Target, ribosomal protein L30E from Oscillospiraceae: MSVSKEKLFGLLTICRKAGRMTMGFDSVKESILTDKAKAVFLASDISAKTEKEVRFFADQKAVPVHCIDATIAEIEFSVGRKAGVIGICDEGFAKKLTELIG

Starting nanobody, numbered sequentially like the target: QVQLQESGGGLVQAGGSLRLSCAASGRTISNNNMGWYRQAPGKERELVATINALGNTYYADSVRGRFTIARDNAKNTVYLQMNSLNPEDTAVYYCNALEVDLETYDVYLYWGQGTQVTVSS

Predicted structure:
């Protein structure tokens, strides 16, 4: 695992522990529509249908969407729950996570 | 600032066991992701096991079922119990800690100096 990917997973863990993360399609959609989500991150193995739907709602609110080079299973290790779609509800965490993806 | 000191390495015969310790000082590690990595001569450093700030653990396939990572926050220490050792486990083992600065969101990685594990056939 690269240093950059290790830092990414570490930041996701701390974001979840701080209560600044929503997980799963329905919760992330709600966070977008209520202006809480500052960025959205997608697992590498989500369906094309799910990605299209997430991008549709995120675009309506100008919320950036990024893909992570990590599967749902790898993300589960980091955040303690299976999630193909993650919403970040804090500007600082969102900016730093985006920087780590590159 | 976190300082990490590994101990517990040494020479052991194949089939044997060792317990590595990683004692942290300078800061409590309860909110840190902790990991063990190893590097054999001529190879790249590889992940062995991690335990994150939520308590979730991960193991490389080559050690799953044989190694166990554990955190003792009261002692500010992370352990790696290594059972059923074989010569391919011979390496320098490094402990690391990942810390997030909650004011800047900067992510820092701290490494120990390493401890040698040698498994003889």
């Amino acid at each position: 695992m690269s240093v950059s990917k290790e830092k990414l997973f570490g930041l996701l863990t701390i974001c979840r522990k701080a209560g600044r993360m929503t997980m799963g399609f329905d919760s992330v959609k709600e966070s977008i529509l209520t202006d809480k989500a500052k960025a959205v991150f997608l697992a590498s193995d989500i369906s094309a249908k799910t990605e299209k739907e997430v991008r549709f709602f995120a675009d309506q609110k100008a919320v950036p969407v990024h893909c992570i080079d990590a599967t749902i299973a790898e993300i589960e290790f980091s955040v303690g729950r299976k999630a193909g779609v993650i919403g970040i509800c804090d500007e600082g965490f969102a900016k730093k996570l985006t920087e780590l993806i590159g | 600032q976190v300082q990490l000191q590994e101990s517990g390495g040494g020479l052991v015969q194949a089939g044997g066991s060792l317990r590595l310790s990683c004692a942290a000082s300078g800061r409590t590690i309860s909110n840190n992701n902790m990991g063990w990595y190893r590097q054999a001569p001529g190879k790249e450093r590889e992940l062995v096991a991690t335990i994150n700030a939520l308590g979730n653990t991960y193991y490389a396939d080559s050690v799953r079922g044989r190694f166990t990572i554990a955190r003792d926050n009261a002692k500010n220490t992370v352990y790696l119990q290594m059972n059923s050792l074989n010569p391919e486990d011979t390496a320098v083992y490094y402990c690391n800690a990942l810390e997030v600065d909650l004011e800047t969101y900067d992510v820092y990685l701290y490494w120990g100096q390493g401890t040698q594990v040698t498994v003889s056939s």

The site is mostly helical. On the target, Lys17 meets the binder's CDR1 and CDR2, and Thr13 and Phe77 meet CDR2. CDR3 reaches from target Val3, Glu6 and Lys7 across Leu11 and Ile14 to Asp90, Phe93 and Lys96. All structures and binding effects here are computed, not measured.

## Step 1: Asn52Thr and Asn56Gly

With Asn52Thr and Asn56Gly in CDR2, predicted affinity rises sharply. Asn52 packs against target Thr13 and hydrogen-bonds to the backbone of Phe77 and Ser78, whereas Thr52 simply rests on Phe77. Position 56 only grazes the target in either form. Elsewhere, the backbone hydrogen bond to target Lys17 passes from binder Ala53 to Ser30, and binder Leu47 and Tyr58 reach target Met1. Smaller residues may let the loop settle better, though neither replacement can be credited alone. Both are kept.

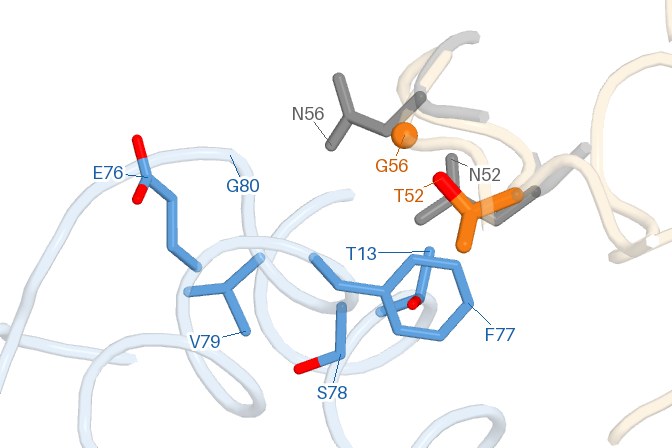
Asn52Thr and Asn56Gly near target Thr13, Phe77 and Ser78, with old side chains gray, new ones orange and target residues blue. Each close-up shows one of several predicted models, with close polar atoms joined by dashes; the description keeps to bonds found in a majority of the models.

## Step 2: Tyr58Leu

Tyr58Leu in CDR2 makes a better predicted binder. The tyrosine lies against target Met1 and Phe77; the leucine keeps only Phe77, while binder Leu109 regains a contact with target Glu6. A compact hydrophobic side chain may fit the phenyl ring more comfortably. Leu58 is carried forward.

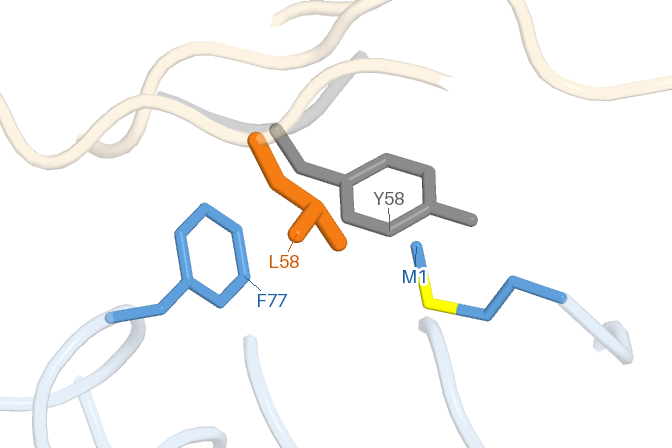
Tyr58Leu beside target Met1 and Phe77.

## Step 3: Asn31Arg and Ala53Trp

Asn31Arg in CDR1 and Ala53Trp in CDR2 send computed binding far down. Asn31 hydrogen-bonds to target Lys17, but arginine, positive like the lysine, finds no stable partner. Trp53 covers target Thr13, Ile14 and Lys17, which alanine only brushes, yet binder Ser30 and Leu54 lose their hold on Lys17. The added bulk probably disturbs the arrangement around that lysine. Both are dropped.

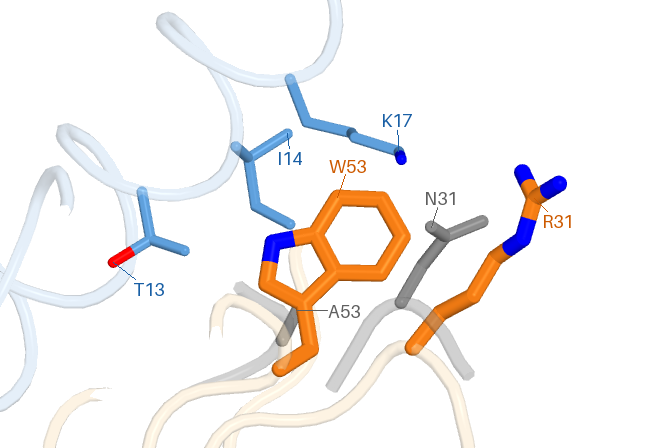
Asn31Arg and Ala53Trp near target Thr13, Ile14 and Lys17.

## Step 4: Asn31Gln and Leu58Ser

A design with Asn31Gln and Leu58Ser is much less likely to bind, by the model. Gln31 keeps the hydrogen bond to target Lys17, and Ser58 still touches Phe77, though with little nonpolar surface to offer. Binder Ser30 and Asn33 lose hydrogen bonds to target Lys17 and Thr13, respectively. Either the longer amide or the thinner packing could be responsible, and neither stays.

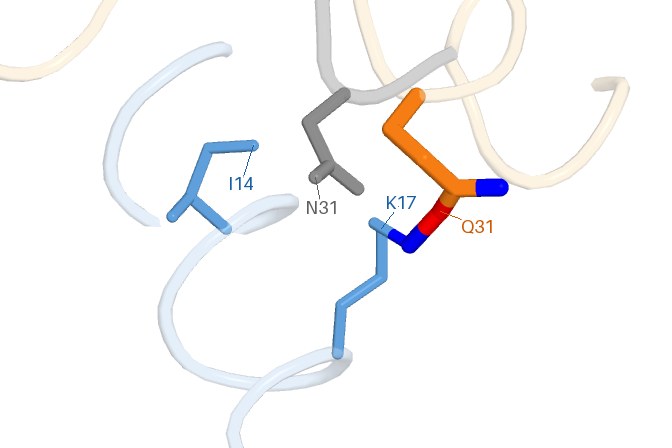
Asn31Gln beside target Ile14 and Lys17.

## Step 5: Tyr105Arg and Leu109Phe

Predicted affinity rises with Tyr105Arg and Leu109Phe, both in CDR3. Arg105 turns the tyrosine's hydrogen bond with target Asp90 into a salt bridge and preserves the packing on Gly92, Phe93 and Lys96, although it sits near the like charge of target Arg20. Phe109 adds target Val3 to leucine's contacts with Glu6 and Lys7. Together these may outweigh the hydrogen bonds lost by binder Asn33 and Asn96. Both replacements join the best design so far.

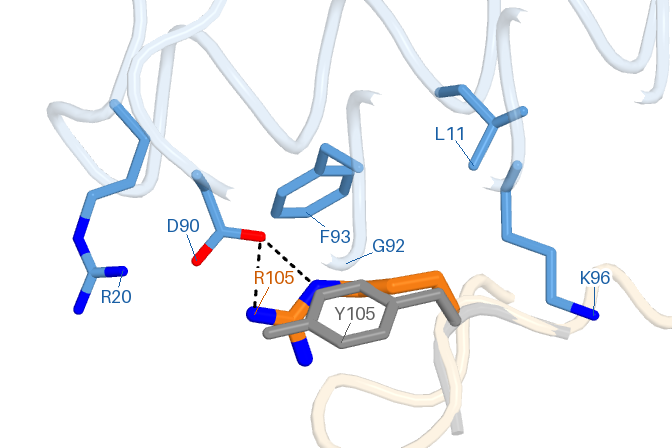
Tyr105Arg among target Arg20, Asp90, Gly92, Phe93 and Lys96.

## Step 6: Asn32Tyr and Arg105Tyr

Pairing Asn32Tyr in CDR1 with Arg105Tyr leaves computed binding about level. Neither residue at 32 holds a lasting target contact. Tyr105 trades the salt bridge for a hydrogen bond to target Asp90 and packs on the same patch. The salt bridge therefore looks dispensable, hinting that Phe109 contributes to the previous gain. The pair is not adopted.

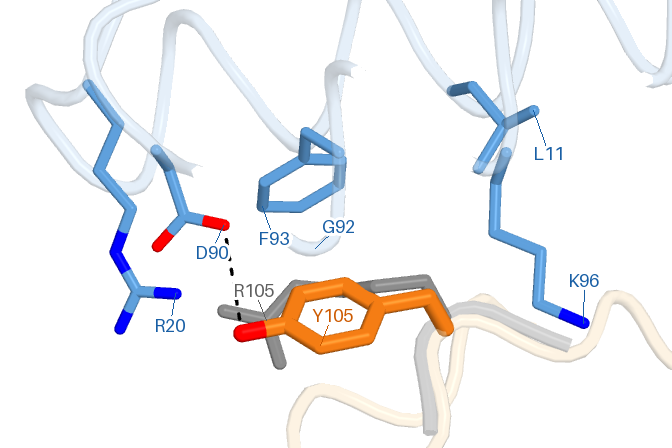
Arg105Tyr with target Arg20, Asp90, Phe93 and Lys96.

## Step 7: Asp106Leu and Val107Asn

Asp106Leu and Val107Asn in CDR3 give a far poorer predicted binder. Leucine cannot reproduce aspartate's salt bridge with target Lys96 and hardly reaches it. Polar Asn107 keeps valine's contact with target Lys7 but loses the hydrophobic Leu11, and binder Leu98 lifts off target Glu6 and Gly10. A charge pair and nonpolar packing disappear together, so their costs cannot be separated. Both replacements are discarded.

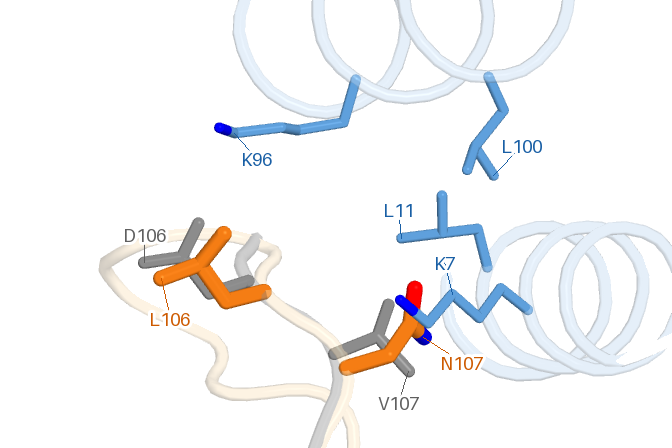
Asp106Leu and Val107Asn near target Lys7, Leu11 and Lys96.

## Step 8: Leu102Phe and Arg105Gln

With Leu102Phe and Arg105Gln in CDR3, the design ranks about the same. Leu102 skims target Ile14, whereas Phe102 rests on Ala18. Gln105 gives up both the attraction to target Asp90 and the closeness to Arg20, while still covering Gly92, Phe93 and Lys96. Those two charge effects may roughly cancel. Neither replacement is kept.

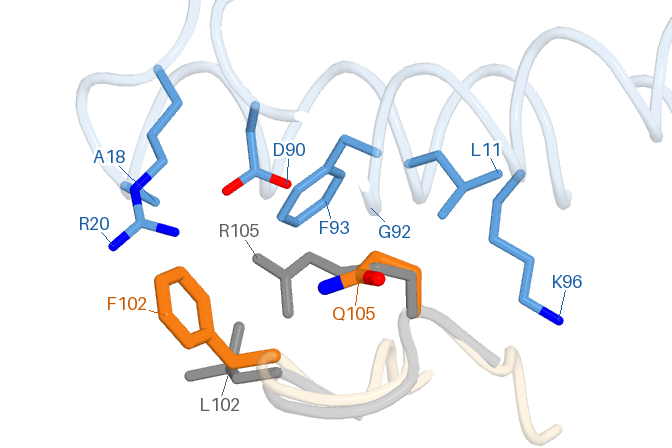
Leu102Phe and Arg105Gln near target Ala18, Arg20, Asp90 and Phe93.

## Step 9: Ser30Arg and Thr50Asn

Predicted affinity barely moves with Ser30Arg in CDR1 and Thr50Asn in CDR2. Residue 30 bonds to target Lys17 through its backbone, which arginine does as well as serine. Asn50 lies against target Phe77 just as threonine does. With those contacts preserved, both positions seem tolerant, but the best design so far stands.

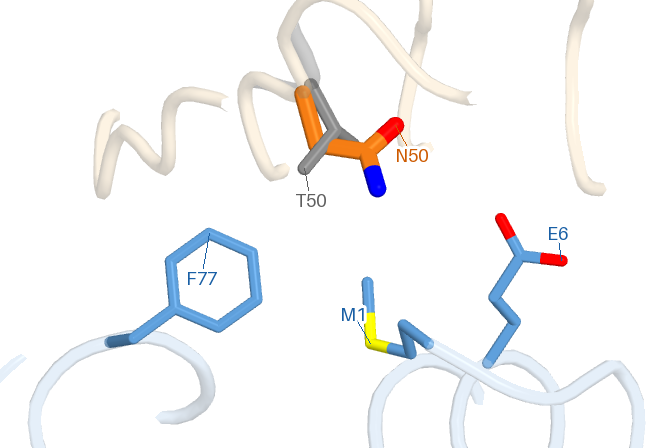
Thr50Asn with target Met1, Glu6 and Phe77.

## Step 10: Leu102Ala and Phe109Lys

Computed binding goes down with Leu102Ala and Phe109Lys. Ala102 loses leucine's faint touch on target Ile14. Lys109 forms a salt bridge with target Glu6 but surrenders the ring's packing on Val3, Glu6 and Lys7. A surface charge pair competes with water and may not repay that loss, though the alanine could also contribute. Both are set aside.

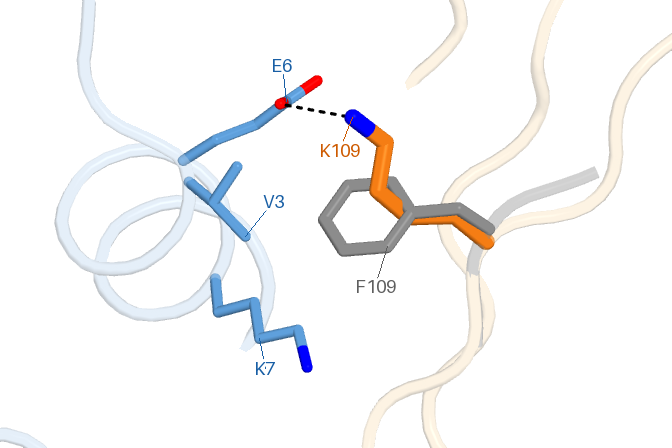
Phe109Lys beside target Val3, Glu6 and Lys7.

## Step 11: Arg105Phe and Val107Tyr

Arg105Phe with Val107Tyr ranks worse. Phe105 loses the salt bridge to target Asp90 but adds Leu11 and a backbone hydrogen bond to Lys96. Tyr107 bonds to the backbone of target Lys7 and shifts from Leu11 to target Leu100. Meanwhile, binder Leu98 leaves target Glu6 and Gly10, and binder Val100 leaves Leu11. The two rings may pry the loop away from the helix, and neither is retained.

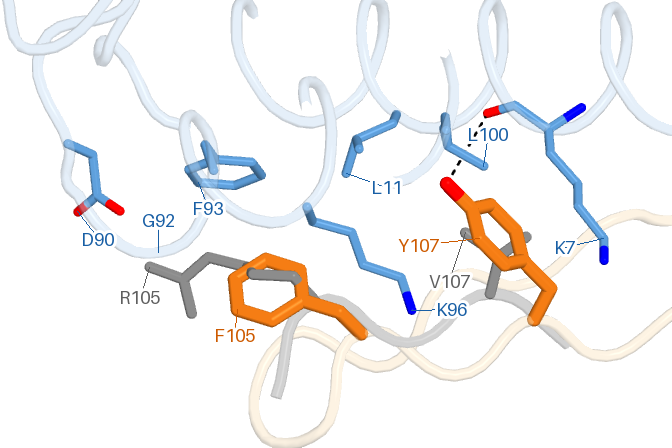
Arg105Phe and Val107Tyr near target Lys7, Leu11, Asp90, Lys96 and Leu100.

## Step 12: Thr52Ile and Leu58Asn

After Thr52Ile and Leu58Asn, predicted affinity falls steeply. Thr52 and Leu58 both pack on target Phe77, but the variant cannot be placed reliably on the target, so there are no new contacts to interpret. Extra bulk at 52 or polarity at 58 could plausibly spoil the fit. The old residues stay.

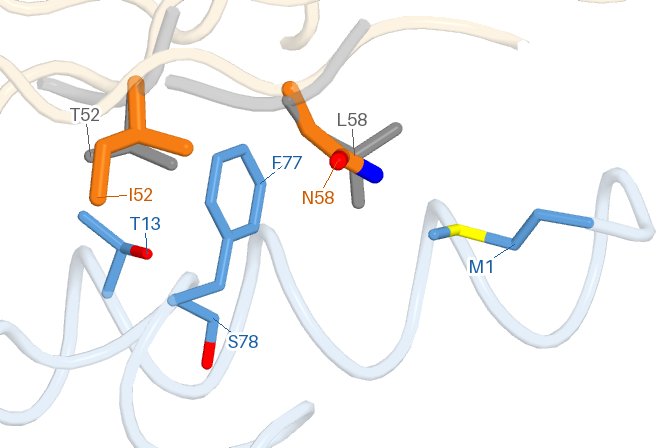
Thr52Ile and Leu58Asn with target Met1, Thr13, Phe77 and Ser78.

## Step 13: Asn31Glu and Val107Asp

Asn31Glu and Val107Asp make the design far less likely to bind, by the model. Glu31 converts the hydrogen bond with target Lys17 into a salt bridge, but binder Ser30 loses its bond to that lysine. Asp107 keeps valine's contacts with target Lys7 and Leu11, placing a charge against a hydrophobic side chain, which is probably costly. Binder Leu98 also slips from target Glu6 to Lys7. Neither replacement is carried forward.

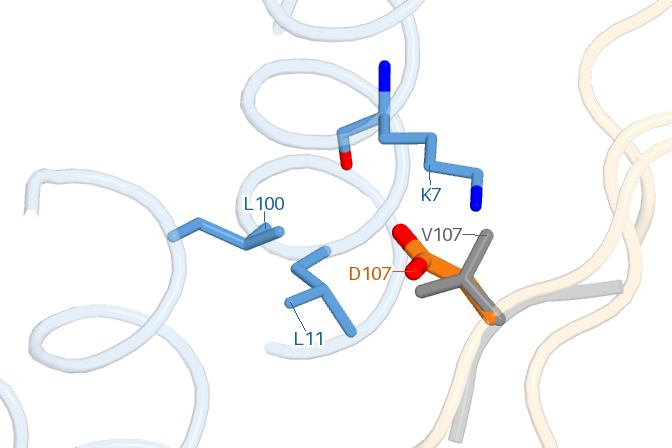
Val107Asp beside target Lys7, Leu11 and Leu100.

## Step 14: Asn33Tyr and Leu98Lys

Computed binding drops a long way with Asn33Tyr in CDR1 and Leu98Lys in CDR3. Tyr33 abandons asparagine's partner, target Thr13, for Phe9 and Phe77. Lys98 gains a salt bridge with target Glu6 but loses Gly10. Glycine leaves the helix surface open to close packing, which leucine may exploit better than a charged chain. Both replacements are dropped.

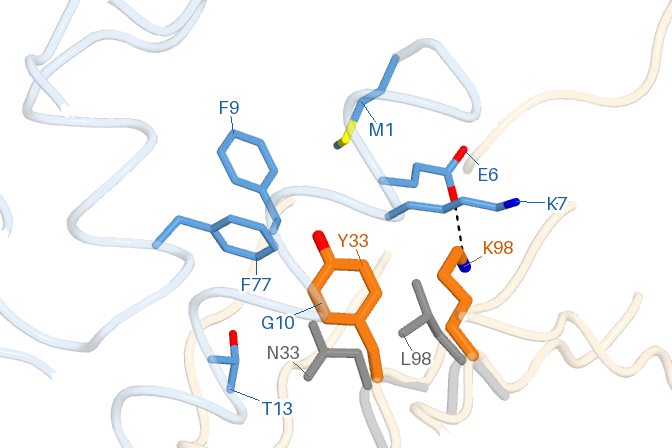
Asn33Tyr and Leu98Lys near target Glu6, Phe9, Gly10, Thr13 and Phe77.

## Step 15: Leu54Phe

On its own, Leu54Phe in CDR2 yields a poorer predicted binder. The ring keeps leucine's contacts with target Thr13, Arg16, Lys17 and Val79 and adds Gly80. Binder Asn33 and Thr52 gain hydrogen bonds, but Ser30 loses its bond to target Lys17. Crowding near that lysine is possible, although the contacts do not clearly explain the decline. Leucine stays.

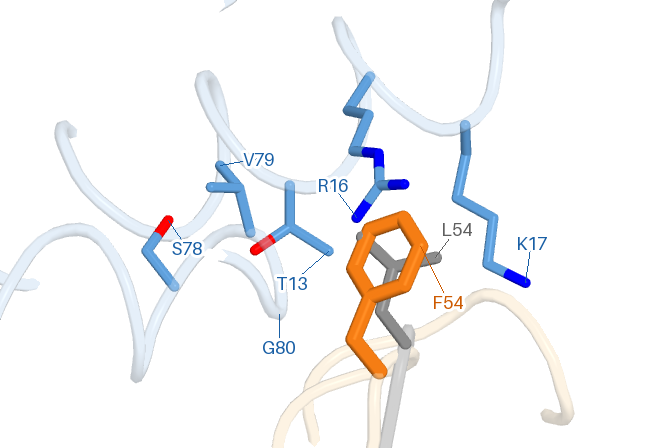
Leu54Phe among target Thr13, Arg16, Lys17, Val79 and Gly80.

## Step 16: Phe109Tyr

Phe109Tyr leaves predicted affinity essentially unchanged. Tyrosine packs only on target Lys7, giving up Val3 and Glu6, so those two contacts appear inessential when a ring remains here. Phe109 is retained.

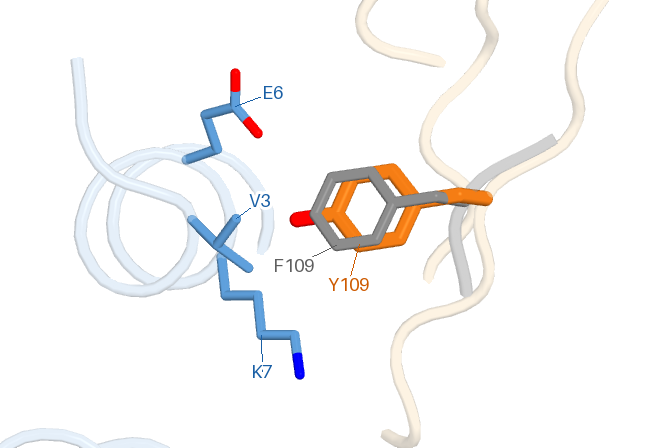
Phe109Tyr beside target Val3, Glu6 and Lys7.

## The resulting design

The overall best is the design from step 5: QVQLQESGGGLVQAGGSLRLSCAASGRTISNNNMGWYRQAPGKERELVATITALGGTLYADSVRGRFTIARDNAKNTVYLQMNSLNPEDTAVYYCNALEVDLETRDVYFYWGQGTQVTVSS

It carries Asn52Thr, Asn56Gly, Tyr58Leu, Tyr105Arg and Leu109Phe, ranks far better than the start, and has a confidently predicted interface.

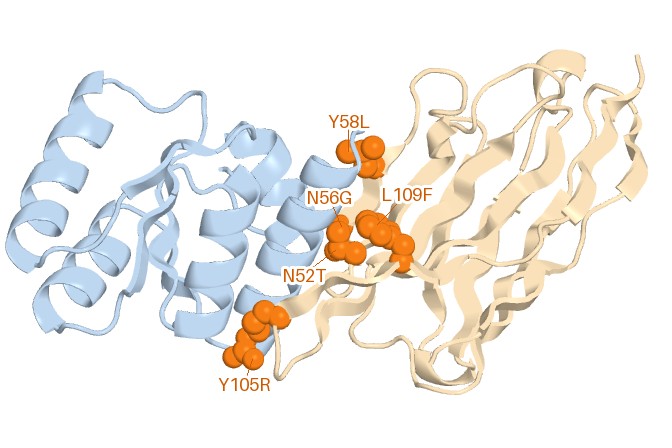
The whole final complex, with the target pale blue, the binder pale orange and side chains that differ from the start as orange spheres.

## What this target wants

The predictions favor compact side chains in CDR2: Thr52 and Leu58 against target Phe77, Gly56 nearby, and Leu54 between target Thr13, Lys17 and Val79. They also favor Asn31 and the backbone of binder residue 30 both hydrogen-bonding to target Lys17; every variant that loses this backbone bond ranks worse.

In CDR3, they favor aliphatic Leu98, Val100 and Val107 over target Gly10, Leu11 and Ile14, Asp106 paired with target Lys96, and an aromatic ring at 109 against target Lys7. Position 105 appears to accept arginine, tyrosine or glutamine lying across target Gly92, Phe93 and Lys96.

The changes to avoid, though mostly tested in pairs, are added bulk around target Lys17, small polar residues at binder 58, polar or large residues at 107, and new salt bridges bought at the expense of close packing.